Mutating a helical minibinder against a bacterial HPr domain

A methionine juts from a short helix on our target, a bacterial HPr domain-containing protein. Together with an isoleucine, a leucine and a second methionine, its long, flexible side chain forms an oily patch on the surface. We begin with a 69-residue minibinder that lays two helices across this patch. Everything said here about binding, structures and outcomes alike, comes from computational prediction rather than measurement.

Target sequence: MPRCKQKITITNPHGLHARPASLFVQLANRYRAQIRLRKGGEEVDGKSIMGLLMLALEQGHTVELTTDGPDADQAAEALSQFLQRDEEPEPPKTVRGGARG

Starting binder sequence: EREEEEEEEREVREELRFFLQQLRGARREFKKRSRTGSPRRRRRIAKAFIELFIFLLEEIEEELRRRQR

Predicted complex (target, then binder):
Amino acid sequence: MPRCKQKITITNPHGLHARPASLFVQLANRYRAQIRLRKGGEEVDGKSIMGLLMLALEQGHTVELTTDGPDADQAAEALSQFLQRDEEPEPPKTVRGGARG
Amino acid sequence: EREEEEEEEREVREELRFFLQQLRGARREFKKRSRTGSPRRRRRIAKAFIELFIFLLEEIEEELRRRQR
């Protein structure tokens, strides 16, 4: 089974509080891979919003991302890009609404 | 018309499943982690749980507003 492990520094200026954490989890749920995040001896499920919140990830923190499964590479790429964004992601409240509506 | 109503029902059902999954996981983590650890760690766990709960309530409120449009 493919497995990726990498250390990622959070560059999102707002860190990974509830809204970005929920978006991270929703993105992670699109992949079959198991997803784990580890910081300072704490390891949490990357598909758990509470898990992410317990890590209290802020800008500048480093986290170890592990993806394990058939789409581990794709998951790792998507999730690392999410964590390394320079701006807080827009909420997908108008999901799939490309046109303003 | 029927397809739009069925799609809306499916979307609501999926969103509720996501919320329930997150709440069940949070309860499990809270029970597991609140039994041990320093007061600082327990406070962090409590703050995470409260933040999650408030966020989920806000998501439900926003969904209700979307339905009214």

The patch consists of the target's Ile49, Met50, Leu53 and Met54. To one side lies a target helix bearing Ala18, Arg19, Ser22, Val25 and Gln26, and to the other a strand bearing Glu42. Each round makes one or more mutations in the running best, initially the starting binder, and compares the result with it.

Round 1 tries E29T, A48L and F49M. Put simply, they are predicted to make this binder stick to the target less tightly. The binder's Thr29 and Leu48 both add the target's Met50 to their contacts, and Met49 touches it as Phe49 did, while the binder's Glu51 loses the target's Leu53. Extra contact need not mean a better fit, though we cannot tell which mutation is at fault. None is kept.

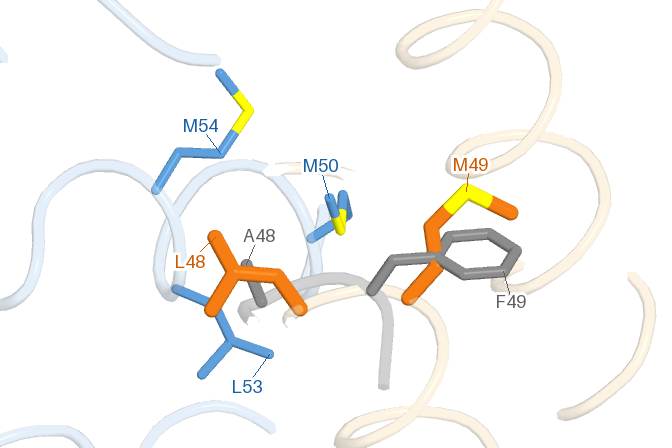
A48L and F49M beside the target's Met50, Leu53 and Met54, with old side chains in gray, new ones in orange and target residues in blue. The close-ups each come from a single predicted structure, whose polar contacts are dashed; the text counts only contacts that most of the models share.

In round 2, incorporating E29F and F55V is expected to reduce affinity sharply. The binder's Glu29 had rested on the target's Met54, and its Phe55 on Ala18, Arg19 and Ser22. The variant has no reliable predicted pose, so we cannot inspect new contacts. Valine may be too short to replace the broad ring at 55, or a new ring at 29 may crowd the patch. Both mutations are dropped.

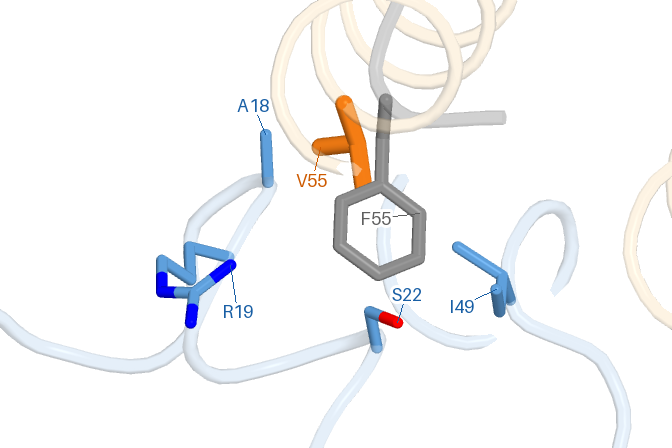
F55V near the target's Ala18, Arg19, Ser22 and Ile49.

If R33Y is made, as in round 3, predicted binding is far poorer. The binder's Arg33 does two jobs: its charged tip forms a salt bridge with the target's Glu42, and its side chain lies against Met54. With tyrosine, the binder cannot be placed confidently. This lone mutation suggests that a rigid, neutral ring is a poor substitute for arginine's reach and charge, so Arg33 stays.

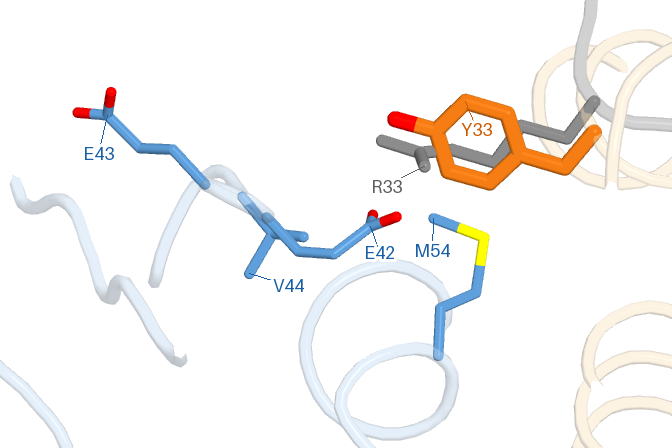
R33Y with the target's Glu42, Glu43, Val44 and Met54.

Round 4 pairs R41K with E59A, and the modelled binder sticks less tightly. Its Lys41 preserves the salt bridge that Arg41 made to the target's Glu42, while Ala59 gives up a glancing contact with the target's Arg19. Lysine offers fewer hydrogen bonds than arginine, and alanine removes a negative charge near a positive one. Either could matter, and neither is retained.

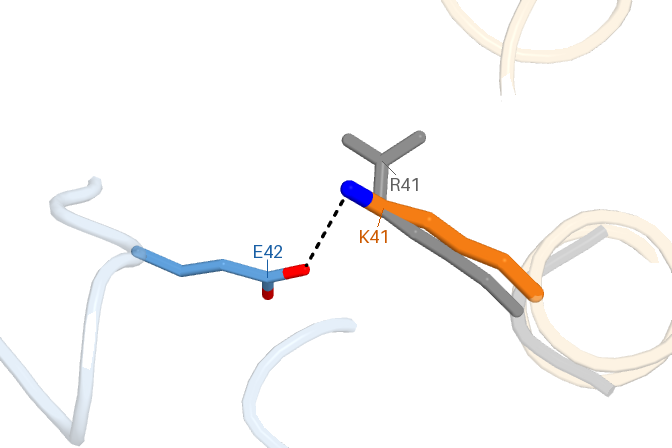
R41K and the target's Glu42.

Incorporating E15D and E63Q in round 5 is predicted to boost affinity. One mutation shortens an acidic side chain on the binder's first helix, and the other neutralizes one on its second. Neither position touches the target steadily, before or after, so the contacts do not explain the gain. This pair gives us a new running best.

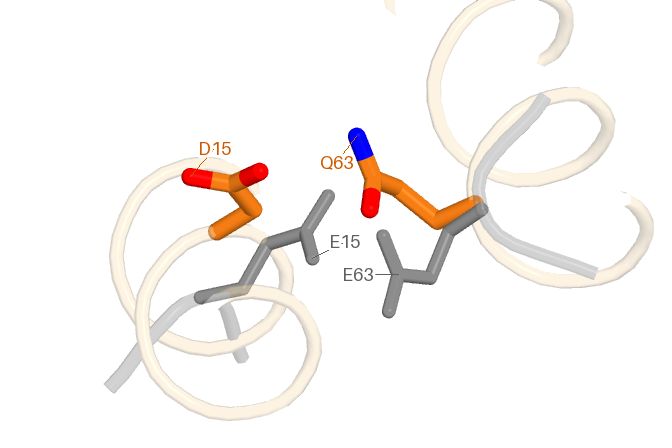
E15D and E63Q, with no target residue close enough to be drawn.

If A48V is added in round 6, binding is likely to be better. In the running best, the binder's Ala48 touches the target's Met50, Leu53 and Met54, whereas Val48 touches only Met50 and Leu53. The binder's Glu51 also loses its hydrogen bond to the backbone of the target's Ala18 and its packing against Ala18 and Leu53. The gain belongs to A48V despite these losses, perhaps because a compact, branched side chain fills this spot more snugly. We carry it forward.

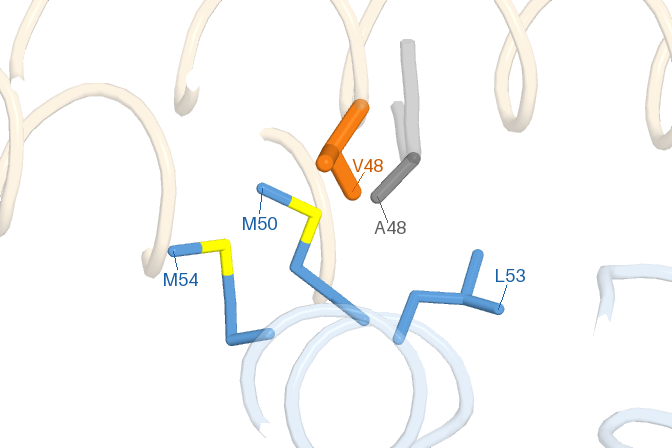
A48V among the target's Met50, Leu53 and Met54.

Round 7 combines E11F, I45F and L52M, which are predicted to make the binder stick much less tightly. Binder position 11 trades a faint contact with the target's Lys93 for one with Arg96. Phe45 presses on the target's Met50 and Met54, where Ile45 only grazed Met50, and Met52 keeps the partners of Leu52, namely Ile49, Met50 and Leu53. The contacts offer no clear cause, although a ring at 45 might overfill the interface. All three are discarded.

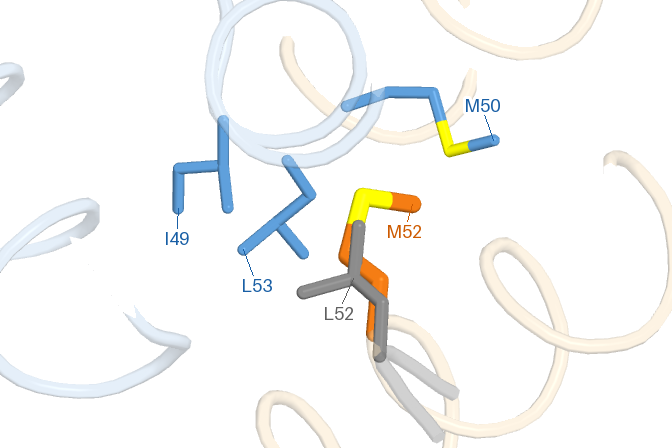
L52M against the target's Ile49, Met50 and Leu53.

In round 8, incorporating E14L and L52K is expected to cut affinity severely. The binder's Glu14 had no lasting target contact, but Leu52 sat in the middle of the patch, and no dependable pose emerges once both are replaced. Burying a charge among hydrophobic side chains is costly, which makes Lys52 the likelier cause, though it is not tested alone. The running best stands.

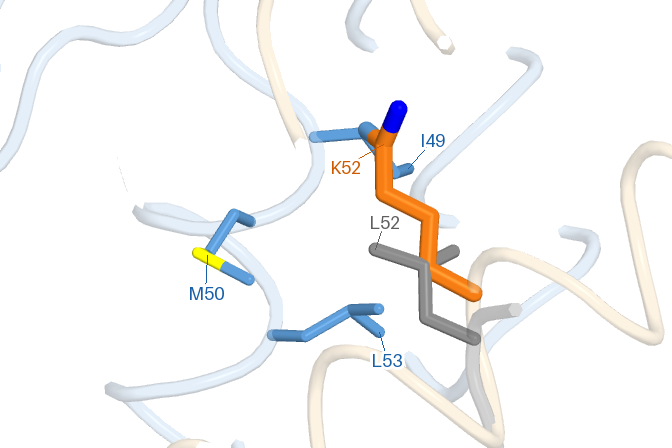
L52K facing the target's Ile49, Met50 and Leu53.

If E29L and F55S are made in round 9, binding is likely to be far poorer. The binder's Glu29, now resting on the target's Met50, becomes hydrophobic, and serine replaces the ring that covered the target's Ala18, Arg19 and Ser22. Again the prediction finds no convincing pose. As in round 2, shrinking Phe55 is a plausible cause, but both rounds also change Glu29, so the two effects cannot be separated. We keep neither mutation.

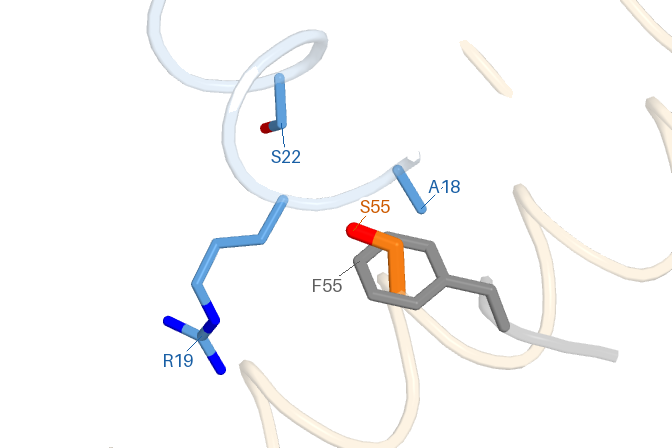
F55S near the target's Ala18, Arg19 and Ser22.

Round 10 brings E11Q, R33A and I45V. Put simply, they loosen the binder's predicted grip. Its Gln11 settles against the target's Lys93, and both Val45 and the neighboring Arg44 gain contact with the target's Met54. Ala33, however, reaches neither Glu42 nor Met54. Read alongside round 3, this suggests that losing Arg33 outweighs any new packing, and the set is rejected.

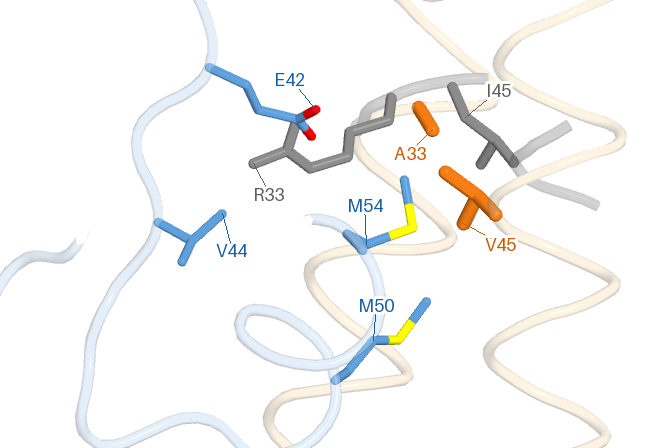
R33A and I45V with the target's Glu42, Val44, Met50 and Met54.

Incorporating E14R, F19L and Q22T in round 11 greatly reduces computed affinity. Binder position 14 stays clear of the target, and Leu19 loses the light touch of Phe19 on the target's Ser22 and Gln26. The binder's Gln22 had packed against Ile49 and hydrogen-bonded to the target backbone at Lys47 and Ile49, and the shorter Thr22 does none of this.

The whole pose shifts as well. The binder's Phe18 leaves the target's Val25 and Ile49, and Arg33 loses its salt bridge, while Glu29 gains a hydrogen bond to the target's Ser48 and Arg44 meets Met54. Backbone hydrogen bonds demand precise geometry, so Gln22 may be what holds the binder in register. These mutations are left behind.

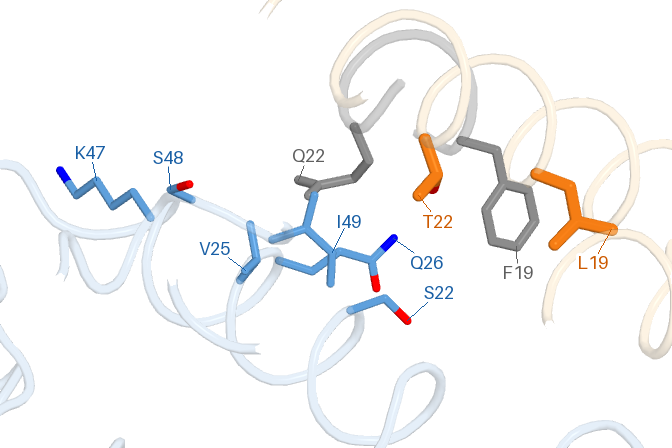
Q22T and F19L with the target's Ser22, Val25, Gln26, Lys47, Ser48 and Ile49.

If E8R, G25I and I45V are made in round 12, binding is likely to improve. Binder position 8 remains away from the target, but Ile25 reaches the target's Ser48, which glycine could not. Val45 packs against Met54 where Ile45 only brushed Met50, and the binder's Phe30 and Arg44 pick up Met50 and Met54, respectively. Replacing glycine may also steady the first helix. The credit cannot be divided, and all three enter the running best.

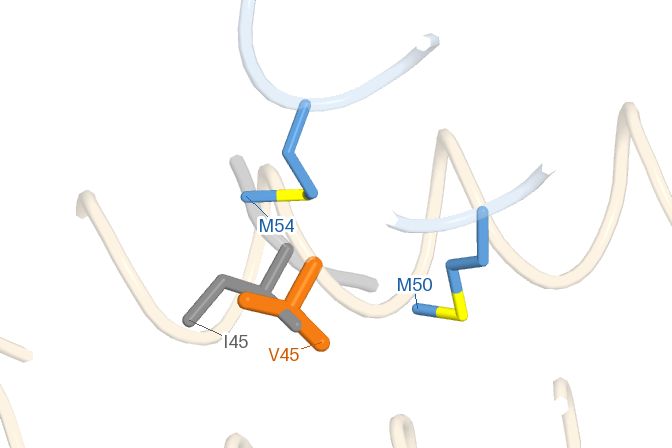
I45V beside the target's Met50 and Met54.

Round 13 tries F18L, V48I and F49V, and the binder is predicted to stick far less tightly. Its Phe18 had spanned the target's Val25, Gln26 and Ile49, whereas Leu18 holds none of them. Binder positions 48 and 49 keep their partners, but Phe30 and Leu52 lose the target's Met50, and Arg44 loses Met54. Removing two rings may leave the interface underfilled, although the bulkier Ile48 could contribute too. Nothing is carried forward.

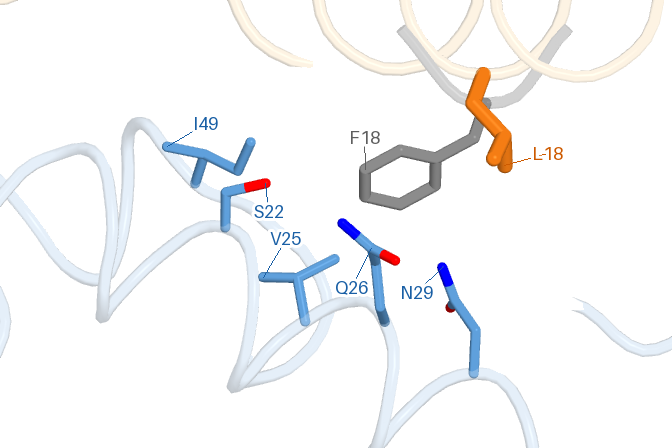
F18L near the target's Ser22, Val25, Gln26, Asn29 and Ile49.

In round 14, incorporating F19Y and L56F is expected to lower affinity steeply. The binder's Tyr19 loses the faint contacts of Phe19 with the target's Ser22 and Gln26. Phe56 packs against the target's Ile49, which Leu56 only skimmed. Both side chains grow, so crowding is possible at either, and both mutations are dropped.

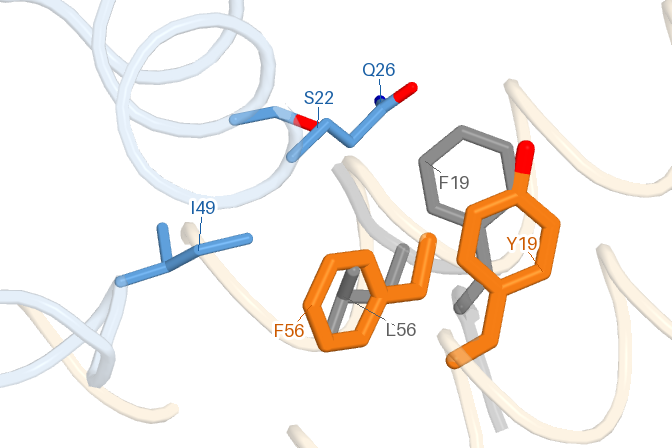
L56F and F19Y with the target's Ser22, Gln26 and Ile49.

If A26S and L56F are made in round 15, predicted binding is poorer. The binder's Ser26 touches the target's Met50 just as Ala26 did, and Phe56 again leans on Ile49. Serine puts a hydroxyl beside an oily side chain, but suspicion falls more on L56F, which this round shares with the previous one. The running best is unchanged.

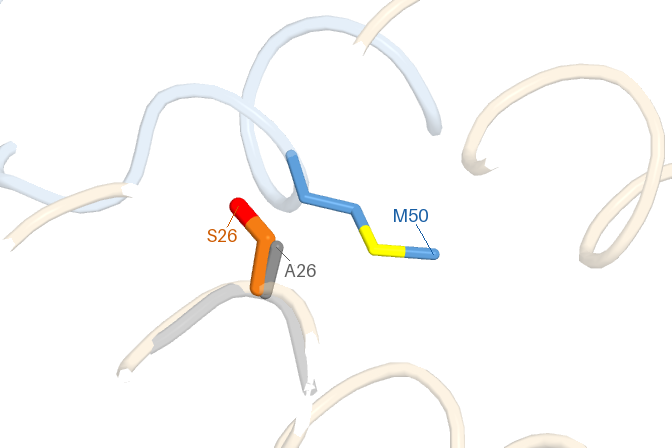
A26S next to the target's Met50.

Round 16 pairs A26S with R40A. Put simply, the binder is predicted to stick about as well as before. Its Ser26 maintains the contact with the target's Met50, and position 40 has no steady target contact as either arginine or alanine. Unless the two effects cancel, a small polar residue is tolerated at 26. With no gain, neither mutation is adopted.

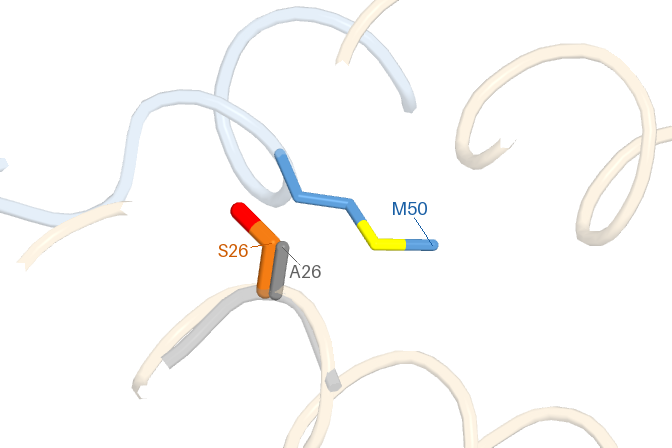
A26S and the target's Met50.

Incorporating L56F alone in round 17 is predicted to reduce affinity greatly. The binder's Phe56 once more packs against the target's Ile49, while the distant Arg33 loses its contact with Met54. The ring may act as a wedge that disturbs the fit elsewhere. L56F could therefore account for the losses in rounds 14 and 15, though the contacts do not show why the loss is smaller alongside A26S. Leu56 stays.

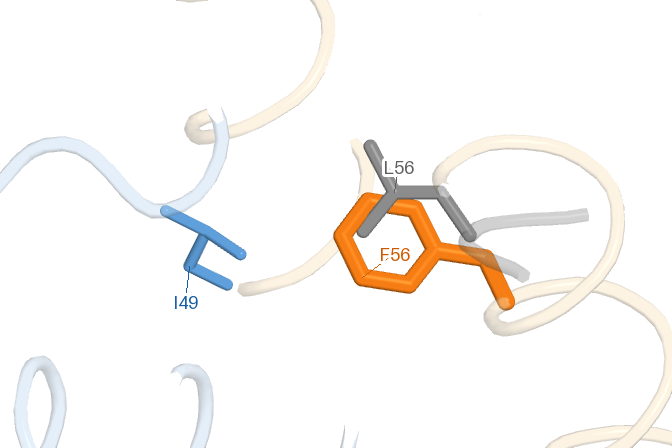
L56F beside the target's Ile49.

The best design overall is the one from round 12, carrying E8R, E15D, G25I, I45V, A48V and E63Q. It is predicted to bind far better than the starting binder, with a confidently modelled interface. In this model, the binder's Asp15 also forms a salt bridge with the target's Lys93, and Arg44 hydrogen-bonds to the backbone of Met54.

Final binder sequence: EREEEEEREREVREDLRFFLQQLRIARREFKKRSRTGSPRRRRRVAKVFIELFIFLLEEIEEQLRRRQR

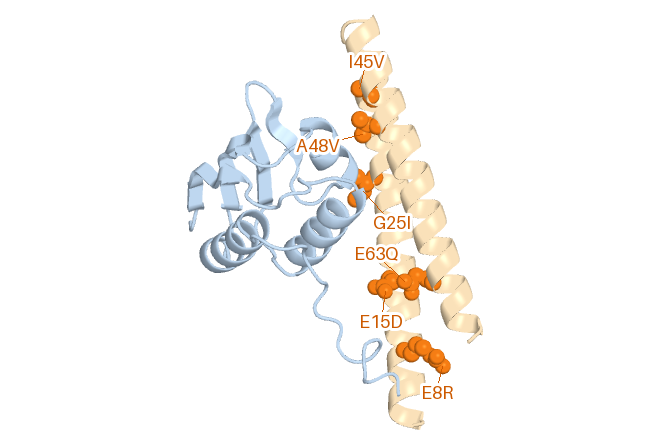
The whole final complex, with the target in pale blue, the binder in pale orange and the side chains that differ from the start as orange spheres.

For this target, the predictions favor a close hydrophobic fit over Ile49, Met50, Leu53 and Met54. On the binder, that means valine at 48, leucine at 52, a compact residue such as valine at 45, a small one at 26, and phenylalanines at 30 and 49 against the target's Met50. Around this core, they favor the binder's Phe18 and Phe55 against the neighboring target helix, Ile25 against the target's Ser48, Gln22 for backbone hydrogen bonds, and Arg33 to pair with the target's Glu42 while covering Met54.

The clearest things to avoid in the binder, each tested alone, are tyrosine at 33 and phenylalanine at 56. Combined mutations also caution against a charge at 52, a shorter side chain at 22, smaller residues at 18 or 55, and bulky hydrophobic ones at 29. Throughout, the predictions favor side chains that fit the available space over those that merely touch more of the target.